# Side-chain swaps in a nanobody against Lachancea LALA0S10e01420g1_1

Target, LALA0S10e01420g1_1 (possibly a single domain): MESNPCFISLIDHNDRPLLIHVAKSENQDIDSVFKFNTFSNISLDYFGSDLYEWMNTSQKGRDIKDLFQLEGVSVYGKLIKQTSLKIVVGFWSKTDHSDETLENVFNDISRLYIRCKFNPFSNSDEDLIEQLQKKFDERF

Starting nanobody (VHH): QVQLQESGGGLVQAGGSLRLSCAASGSIRGFLFMTWYRQAPGKQREWVATMINPGRILYASSVEGRFTLSRDNAKNTVYLQMNSLKPEDTAVYYCNLRSLFEDYWGQGTQVTVSS

The predicted pose of the binder on its target:
């Protein structure tokens, strides 16, 4: 069974949220959406910690950090140094999500972000966010 | 700092319509959630509808099909179109704009639906 994240958050260098994507199985429940937003907010404490570089890499992924586990959700993060983008991904802890699955999810998010961000036909930040939401709906 | 001003409330007969507006003093483009809540006397505040940027909208089951949430980014305004109003829709309606850290509320506007 293929594991799918329950949420993905993209957060810019000013700690402003670009996007919160919630999996279809959860996105009709407003309480779940607000809870995942709270987890995204909590994740910022980990990115901002003086110890962030020393945090355990939970998996073999490229700087994917195991941030915390709360209310049955395992939360992972990655800082993309070239753009200062923070990627936050949640999985239900009881869902089987291997190191390979985590790496693939973060790689796909990164590729989609770069394609949308540096699209020469893109007109605005609003265009970026709309394109990303559409691609995330298709992929996740 | 963003200030929110609700308007458009009032007295209406059952079956009627009202359109609530929430005007923000600054840009609404930076918020993840644009939400309406309502609170009837003696009851807990009830979630009504939320727009999740860039545009997904969720409604409480009690209002789905009757209420429509929308926004105008150029006017920094969020709207709640309320159709087929029922006496149980009587409440003070509150606008809320929220991001990761920011949480702004309006003062509320009274909606009263007579039978």

The target site comprised a strand-and-loop patch from Ile11 to Ile20, a loop bearing Asn27 and Gln28, and helical stretches from Ile30 to Leu44 and Glu126 to Gln133. The binder met it with all three CDR loops and framework Trp47; its residues are numbered sequentially, not by an antibody scheme. All structures and binding changes were computed, and none was measured in the laboratory. Each mutant was made from, and compared with, the best design so far, termed the incumbent.

## L32Y/S99H/L100E/F101L

Modeling suggested that, upon L32Y/S99H/L100E/F101L, the binder lost much of its affinity. No reliable pose emerged. In CDR3, Leu100 had packed against target Ile11, Pro17, Ser40 and Asn41. Burying a glutamate there could be costly, but the four swaps could not be separated.

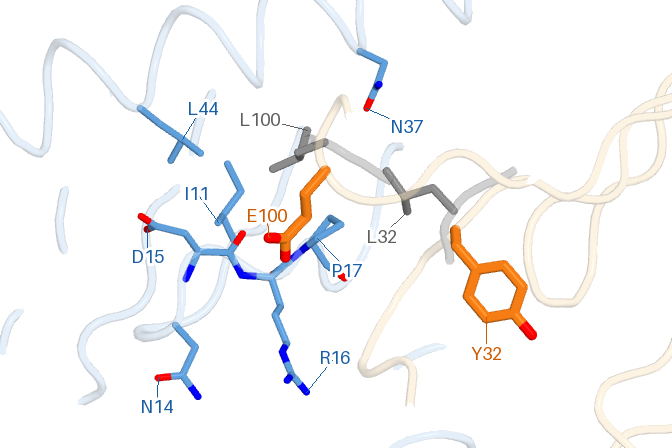
L100E and L32Y laid onto the earlier pose near target Ile11, Pro17 and Leu44, with old side chains gray, new ones orange and target residues blue. Here and below, any dashes link polar atoms that lie close in one sampled model; the description keeps to bonds found in a majority of the models.

## F33V/L100A

With F33V/L100A, the binder was predicted to hold the target far less firmly, and its placement became uncertain. Phe33 of CDR1 had spanned target Ile20, Val33, Phe34 and Asn37. Shrinking both it and binder Leu100 presumably removed too much buried nonpolar surface.

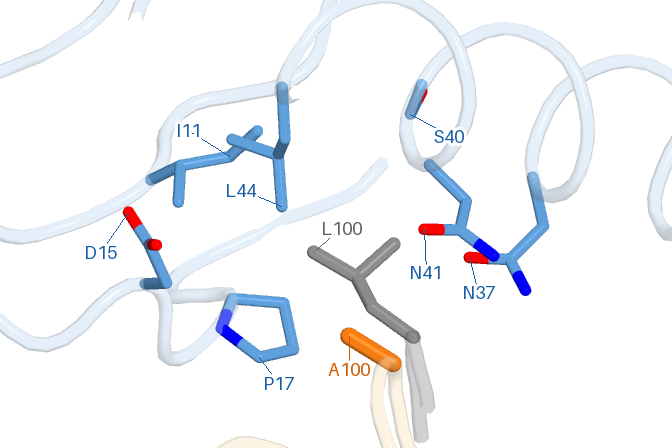
L100A laid onto the earlier pose near target Ile11, Pro17 and Asn41.

## L58Y

L58Y probably left the binder binding much less tightly, by prediction. Leu58 of CDR2 had rested on target Gln28 and Ile30, whereas the mutant had no dependable pose. A rigid phenol ring may have fitted this spot less well than the compact leucine.

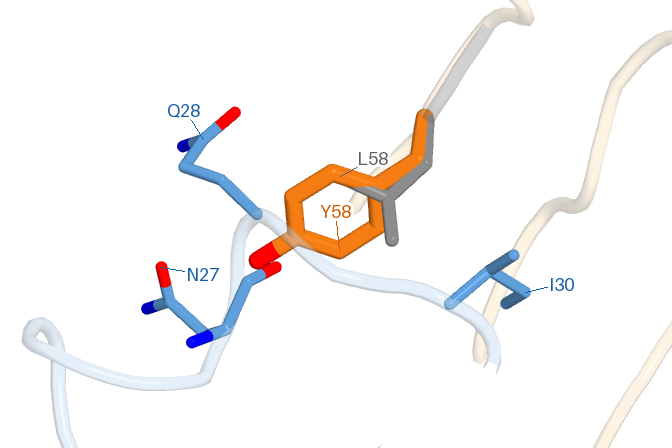
L58Y laid onto the earlier pose beside target Asn27, Gln28 and Ile30.

## F33T/L100M

The F33T/L100M mutant fell far below the incumbent in predicted binding and could not be placed with confidence. Methionine kept binder position 100 hydrophobic, but the small, polar threonine was unlikely to replace the Phe33 ring against target Val33 and Phe34. Neither swap was tested alone.

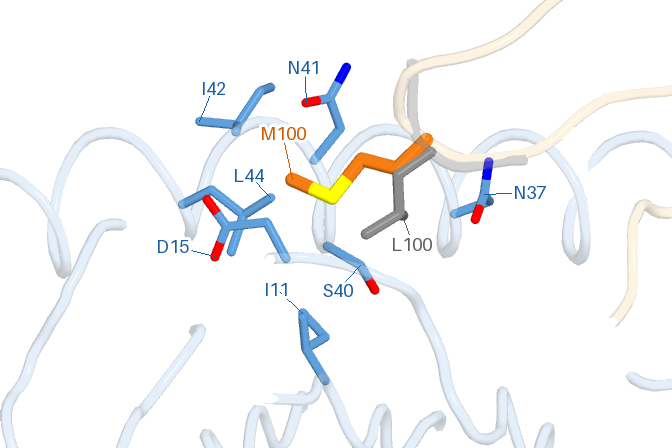
L100M laid onto the earlier pose near target Ile11, Asn41 and Leu44.

## R56W/L58R

Upon R56W/L58R, modeling indicated a large loss of affinity, with no trustworthy pose. Binder Arg56 had hydrogen-bonded to both the side chain and backbone of target Asn27. Tryptophan offered fewer donors, while arginine at binder position 58 put a charge where leucine had met target Ile30; either could have hurt.

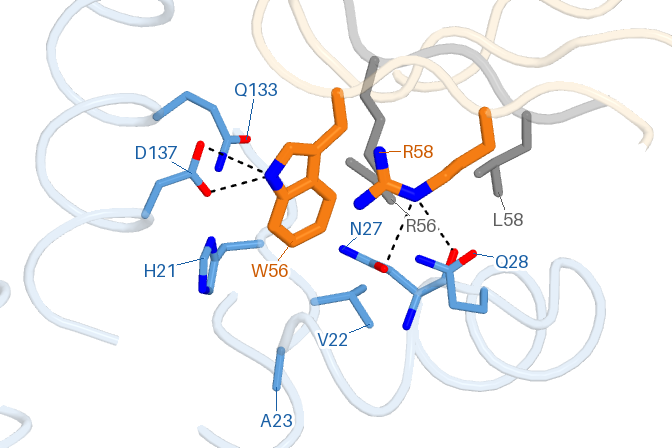
R56W and L58R with target Asn27, Gln28 and Gln133.

## L32I/R56Q

With L32I/R56Q, the modeled hold on the target was much weaker, and the binding arrangement was unresolved. Binder Leu32 had lain against target Pro17 and Ile20. Isoleucine branches closer to the backbone and glutamine is shorter than arginine, so these mild-looking swaps may have disturbed that packing or the bonds to target Asn27.

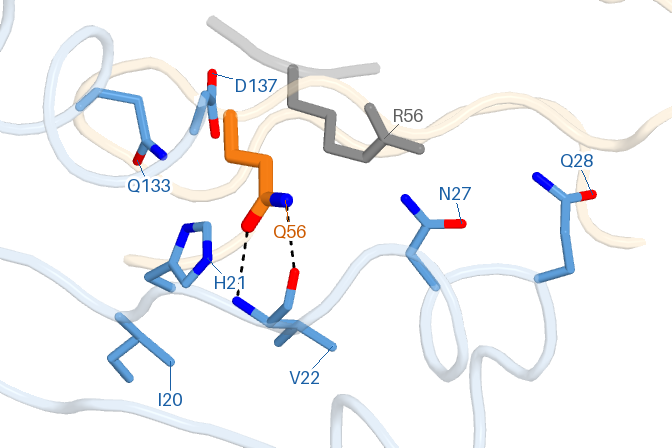
R56Q with target Asn27, Gln28 and Gln133.

## L32V/T50Y

L32V/T50Y was expected to leave the binder binding less tightly. Binder Val32 made no persistent contact. Binder Tyr50 kept threonine's contact with target Ile30, added Val33 and hydrogen-bonded to the Asn27 backbone. However, the pose shifted and the salt bridge from binder Arg29 to target Glu126 broke, suggesting that local gains came at the expense of the overall fit.

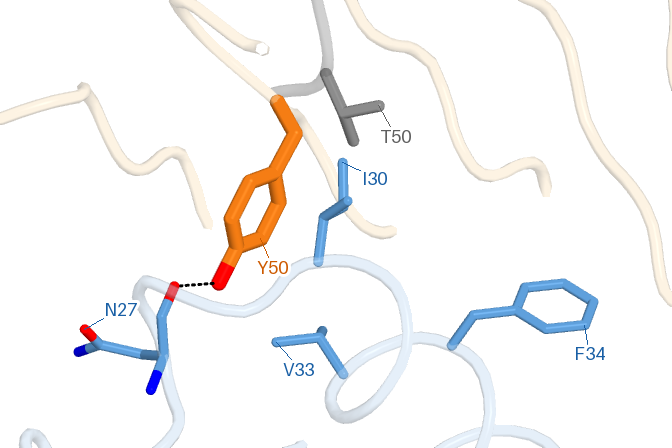
T50Y with target Asn27, Ile30, Val33 and Phe34.

## L32M

The L32M mutant roughly matched the incumbent in predicted binding. Methionine preserved the packing on target Pro17 and Ile20 and also reached Leu19. This patch apparently accepted a flexible hydrophobe without rewarding the extra contact, and the starting design was retained.

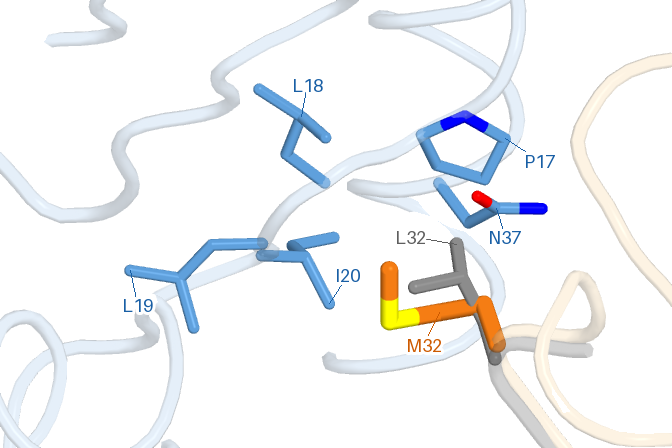
L32M with target Pro17, Leu19 and Ile20.

## F33Y/T50L/R98F/L100G

Modeling suggested that, upon F33Y/T50L/R98F/L100G, affinity dropped steeply, and no credible pose was found. Glycine removed the side chain at binder position 100, and tyrosine added a hydroxyl near target Val33 and Phe34. Binder Thr50 had touched target Ile30, while Arg98 had only grazed target Phe34 and Asn37. No single cause could be assigned.

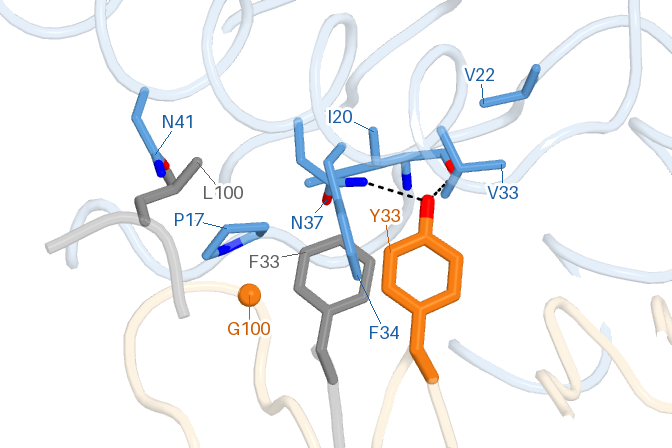
F33Y and L100G with target Pro17, Val33, Phe34 and Asn41.

## L32Y/L100F

With L32Y/L100F, the binder was predicted to hold the target more firmly, and this mutant became the incumbent. Binder Phe100 kept leucine's contacts, including a backbone hydrogen bond to target Asn41, and extended to target Arg16, Ile20, Asn37 and Leu44. Binder Tyr32 added packing on target Leu19 and a hydrogen bond to the Ile20 backbone. The larger ring at position 100 plausibly filled the space between strand and helix better, although the credit could not be divided.

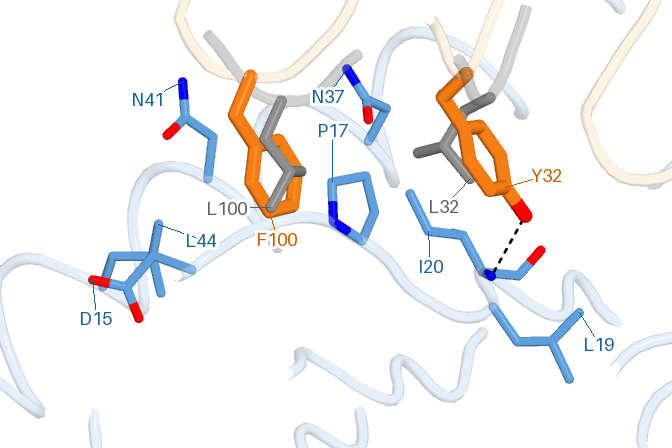
L100F and L32Y with target Pro17, Leu19, Ile20, Asn41 and Leu44.

## Y32L/R98Q/F100P/F101Y

Y32L/R98Q/F100P/F101Y probably left the modeled binding far weaker. Binder Pro100 touched only target Pro17 and Asn41 and lost the backbone hydrogen bond. Binder Leu32 gave up tyrosine's added contacts, Gln98 scarcely reached target Phe34, and Tyr101 stayed on target Leu44. The vacated space at position 100 was the most conspicuous change, though not an isolated one.

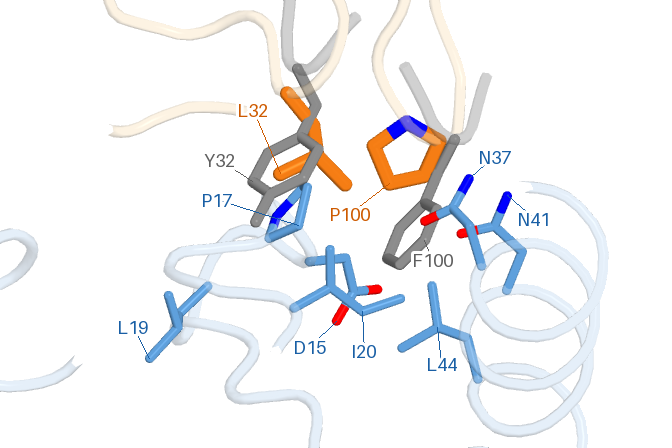
F100P and Y32L with target Pro17, Ile20, Asn41 and Leu44.

## L58Y on the L32Y/L100F background

The L58Y mutant greatly underperformed the incumbent in predicted binding. Binder Tyr58 traded target Gln28 for Val33, kept Ile30 and hydrogen-bonded to the Asn27 backbone, while binder Arg56 lost its own bond to that backbone. The ring may have competed with its neighbor; it had now fared badly on two backgrounds.

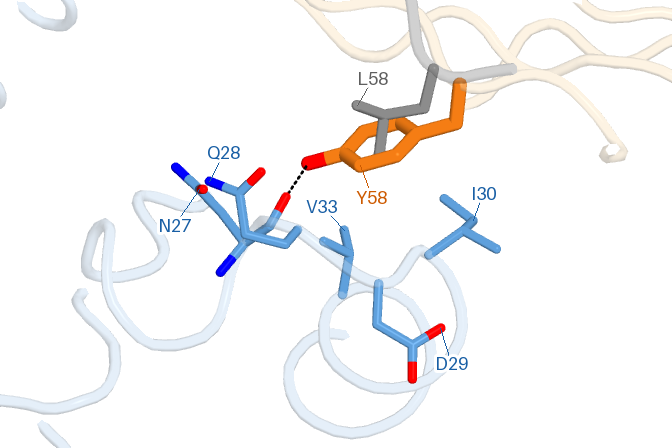
L58Y with target Asn27, Gln28, Ile30 and Val33.

## R98P/F100L

Upon R98P/F100L, the computed affinity fell sharply. The pose moved, binder Leu100 landed on target Thr38 and Ile42, and the salt bridge to target Glu126 was lost. Pro98 hardly met target Phe34, on which arginine had packed. Because leucine had occupied the original pocket in the starting design, proline may have contributed by distorting CDR3.

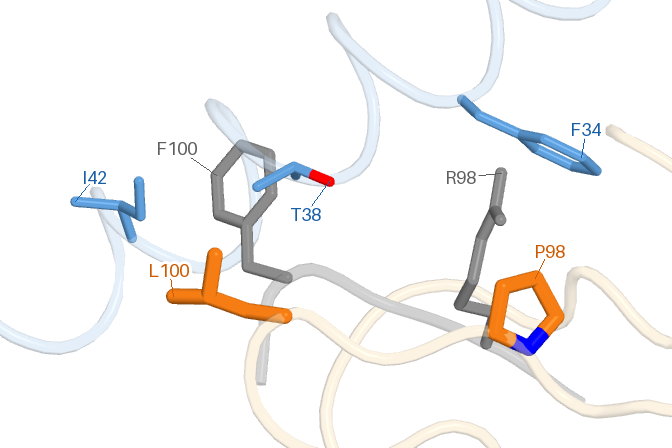
F100L and R98P with target Phe34, Thr38 and Ile42, the old binder laid onto the new pose.

## P54S

With P54S, the predicted hold on the target was firmer, and the swap was carried forward. Pro54 of CDR2 had packed on target Ile129 and Glu130; serine instead hydrogen-bonded to Gln133. Binder Asn53 took over the contact with target Ile129, and binder Asn73 bonded to target Glu126. A small hydroxyl side chain seemed to suit this largely polar helix face, perhaps also by relaxing the loop.

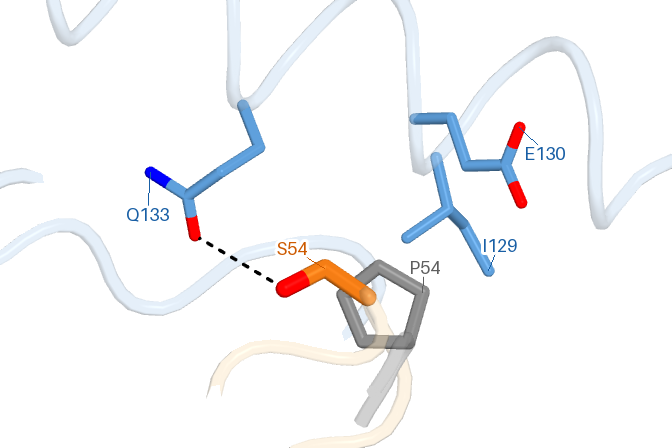
P54S with target Ile129, Glu130 and Gln133.

## Y32L/S99G/F101G/D103G

Y32L/S99G/F101G/D103G probably left the binder binding more tightly, according to the modeling, and this mutant replaced the incumbent. Binder Gly99 formed a backbone hydrogen bond to target Asn37, where serine had only brushed target Pro17. Binder Leu32 kept tyrosine's packing but not its hydrogen bond. Gly101 gave up target Leu44, and position 103 made no steady contact before or after. The glycines may have let CDR3 settle against the helix, but the contacts alone did not explain the gain.

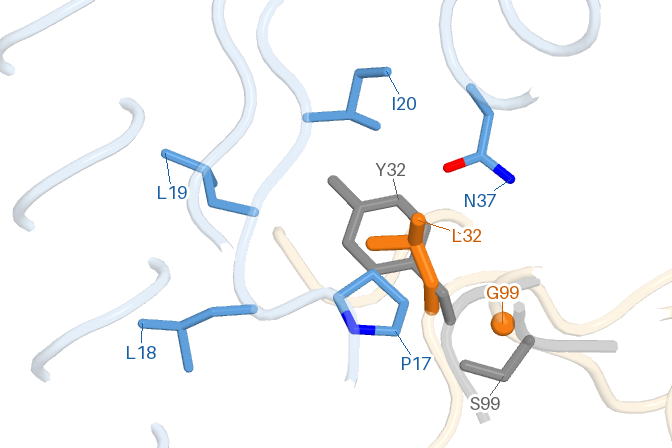
Y32L and S99G with target Pro17, Leu19, Ile20 and Asn37.

## F100T

The F100T mutant trailed the incumbent by a wide margin in predicted binding. Binder Phe100 had packed on target Ile11, Pro17, Asn37, Ser40, Asn41 and Leu44; threonine packed only on Pro17. A backbone hydrogen bond to target Asn41 did not compensate, implying that side-chain bulk and hydrophobicity mattered most here.

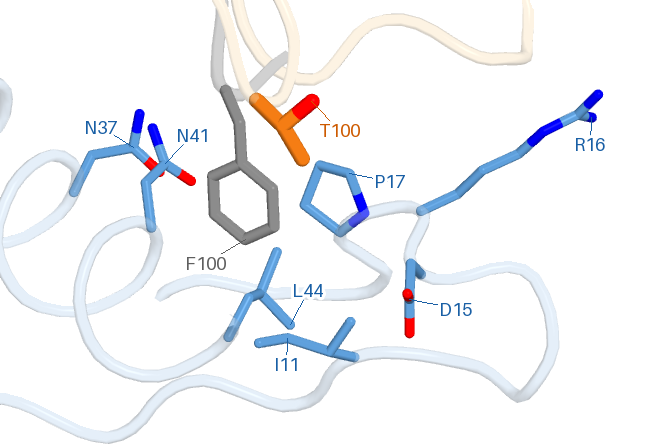
F100T with target Ile11, Pro17, Asn37, Asn41 and Leu44.

## F33L

Modeling suggested that, upon F33L, the binder lost a great deal of affinity. Leucine still touched target Phe34 and Asn37 but no longer reached Ile20 or Val33, and binder Phe100 lost contact with target Asn37. Hydrophobicity alone appeared insufficient: the phenyl ring was probably needed to bridge strand and helix.

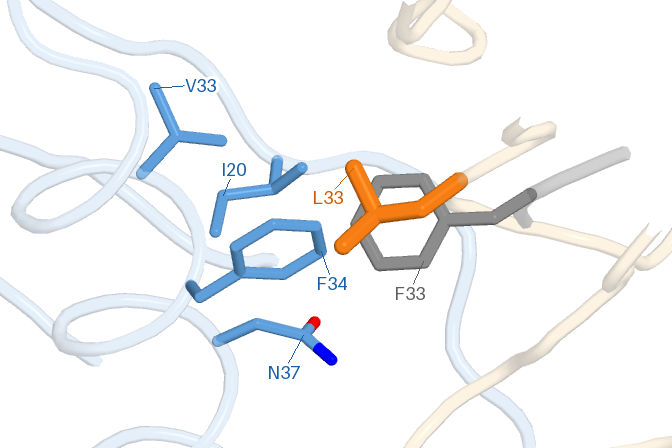
F33L with target Ile20, Val33, Phe34 and Asn37.

## P54S/S99G/L100F/F101G/D103G relative to the start

The best design carried these five swaps, with binder position 32 restored to leucine. Its interface was modeled with confidence, and its predicted binding far exceeded that of the starting nanobody.

Final sequence: QVQLQESGGGLVQAGGSLRLSCAASGSIRGFLFMTWYRQAPGKQREWVATMINSGRILYASSVEGRFTLSRDNAKNTVYLQMNSLKPEDTAVYYCNLRGFGEGYWGQGTQVTVSS

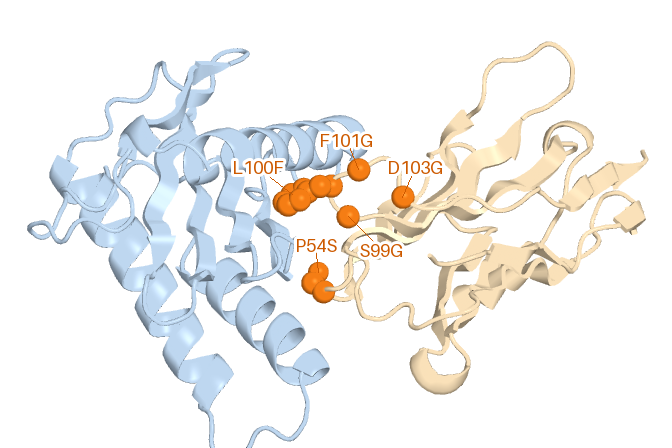
The whole final complex, with the target pale blue, the binder pale orange and side chains that differ from the start as orange spheres.

The predictions favored two phenylalanine anchors in the binder: Phe100 between target Ile11, Pro17 and the Asn37–Leu44 helix, and Phe33 across target Ile20, Val33, Phe34 and Asn37. Beside them, binder position 32 accepted leucine, methionine or tyrosine against target Pro17, Leu19 and Ile20. Binder Trp47, Thr50 and Leu58 covered target Ile30.

At the polar rim, serine was preferred to proline at binder position 54, facing target Gln133. Binder Arg29 remained paired with target Glu126 and Arg56 remained against target Asn27, although neither was tested alone. Glycines at binder positions 99, 101 and 103 were favored only as part of a combined swap.

The predictions argued most clearly against shrinking either anchor or placing tyrosine at binder position 58. More tentatively, they disfavored charge at position 100, proline in CDR3, β-branched residues at 32 and tyrosine at 50. New hydrogen bonds did not improve predicted binding when they came with an emptied pocket or a displaced pose.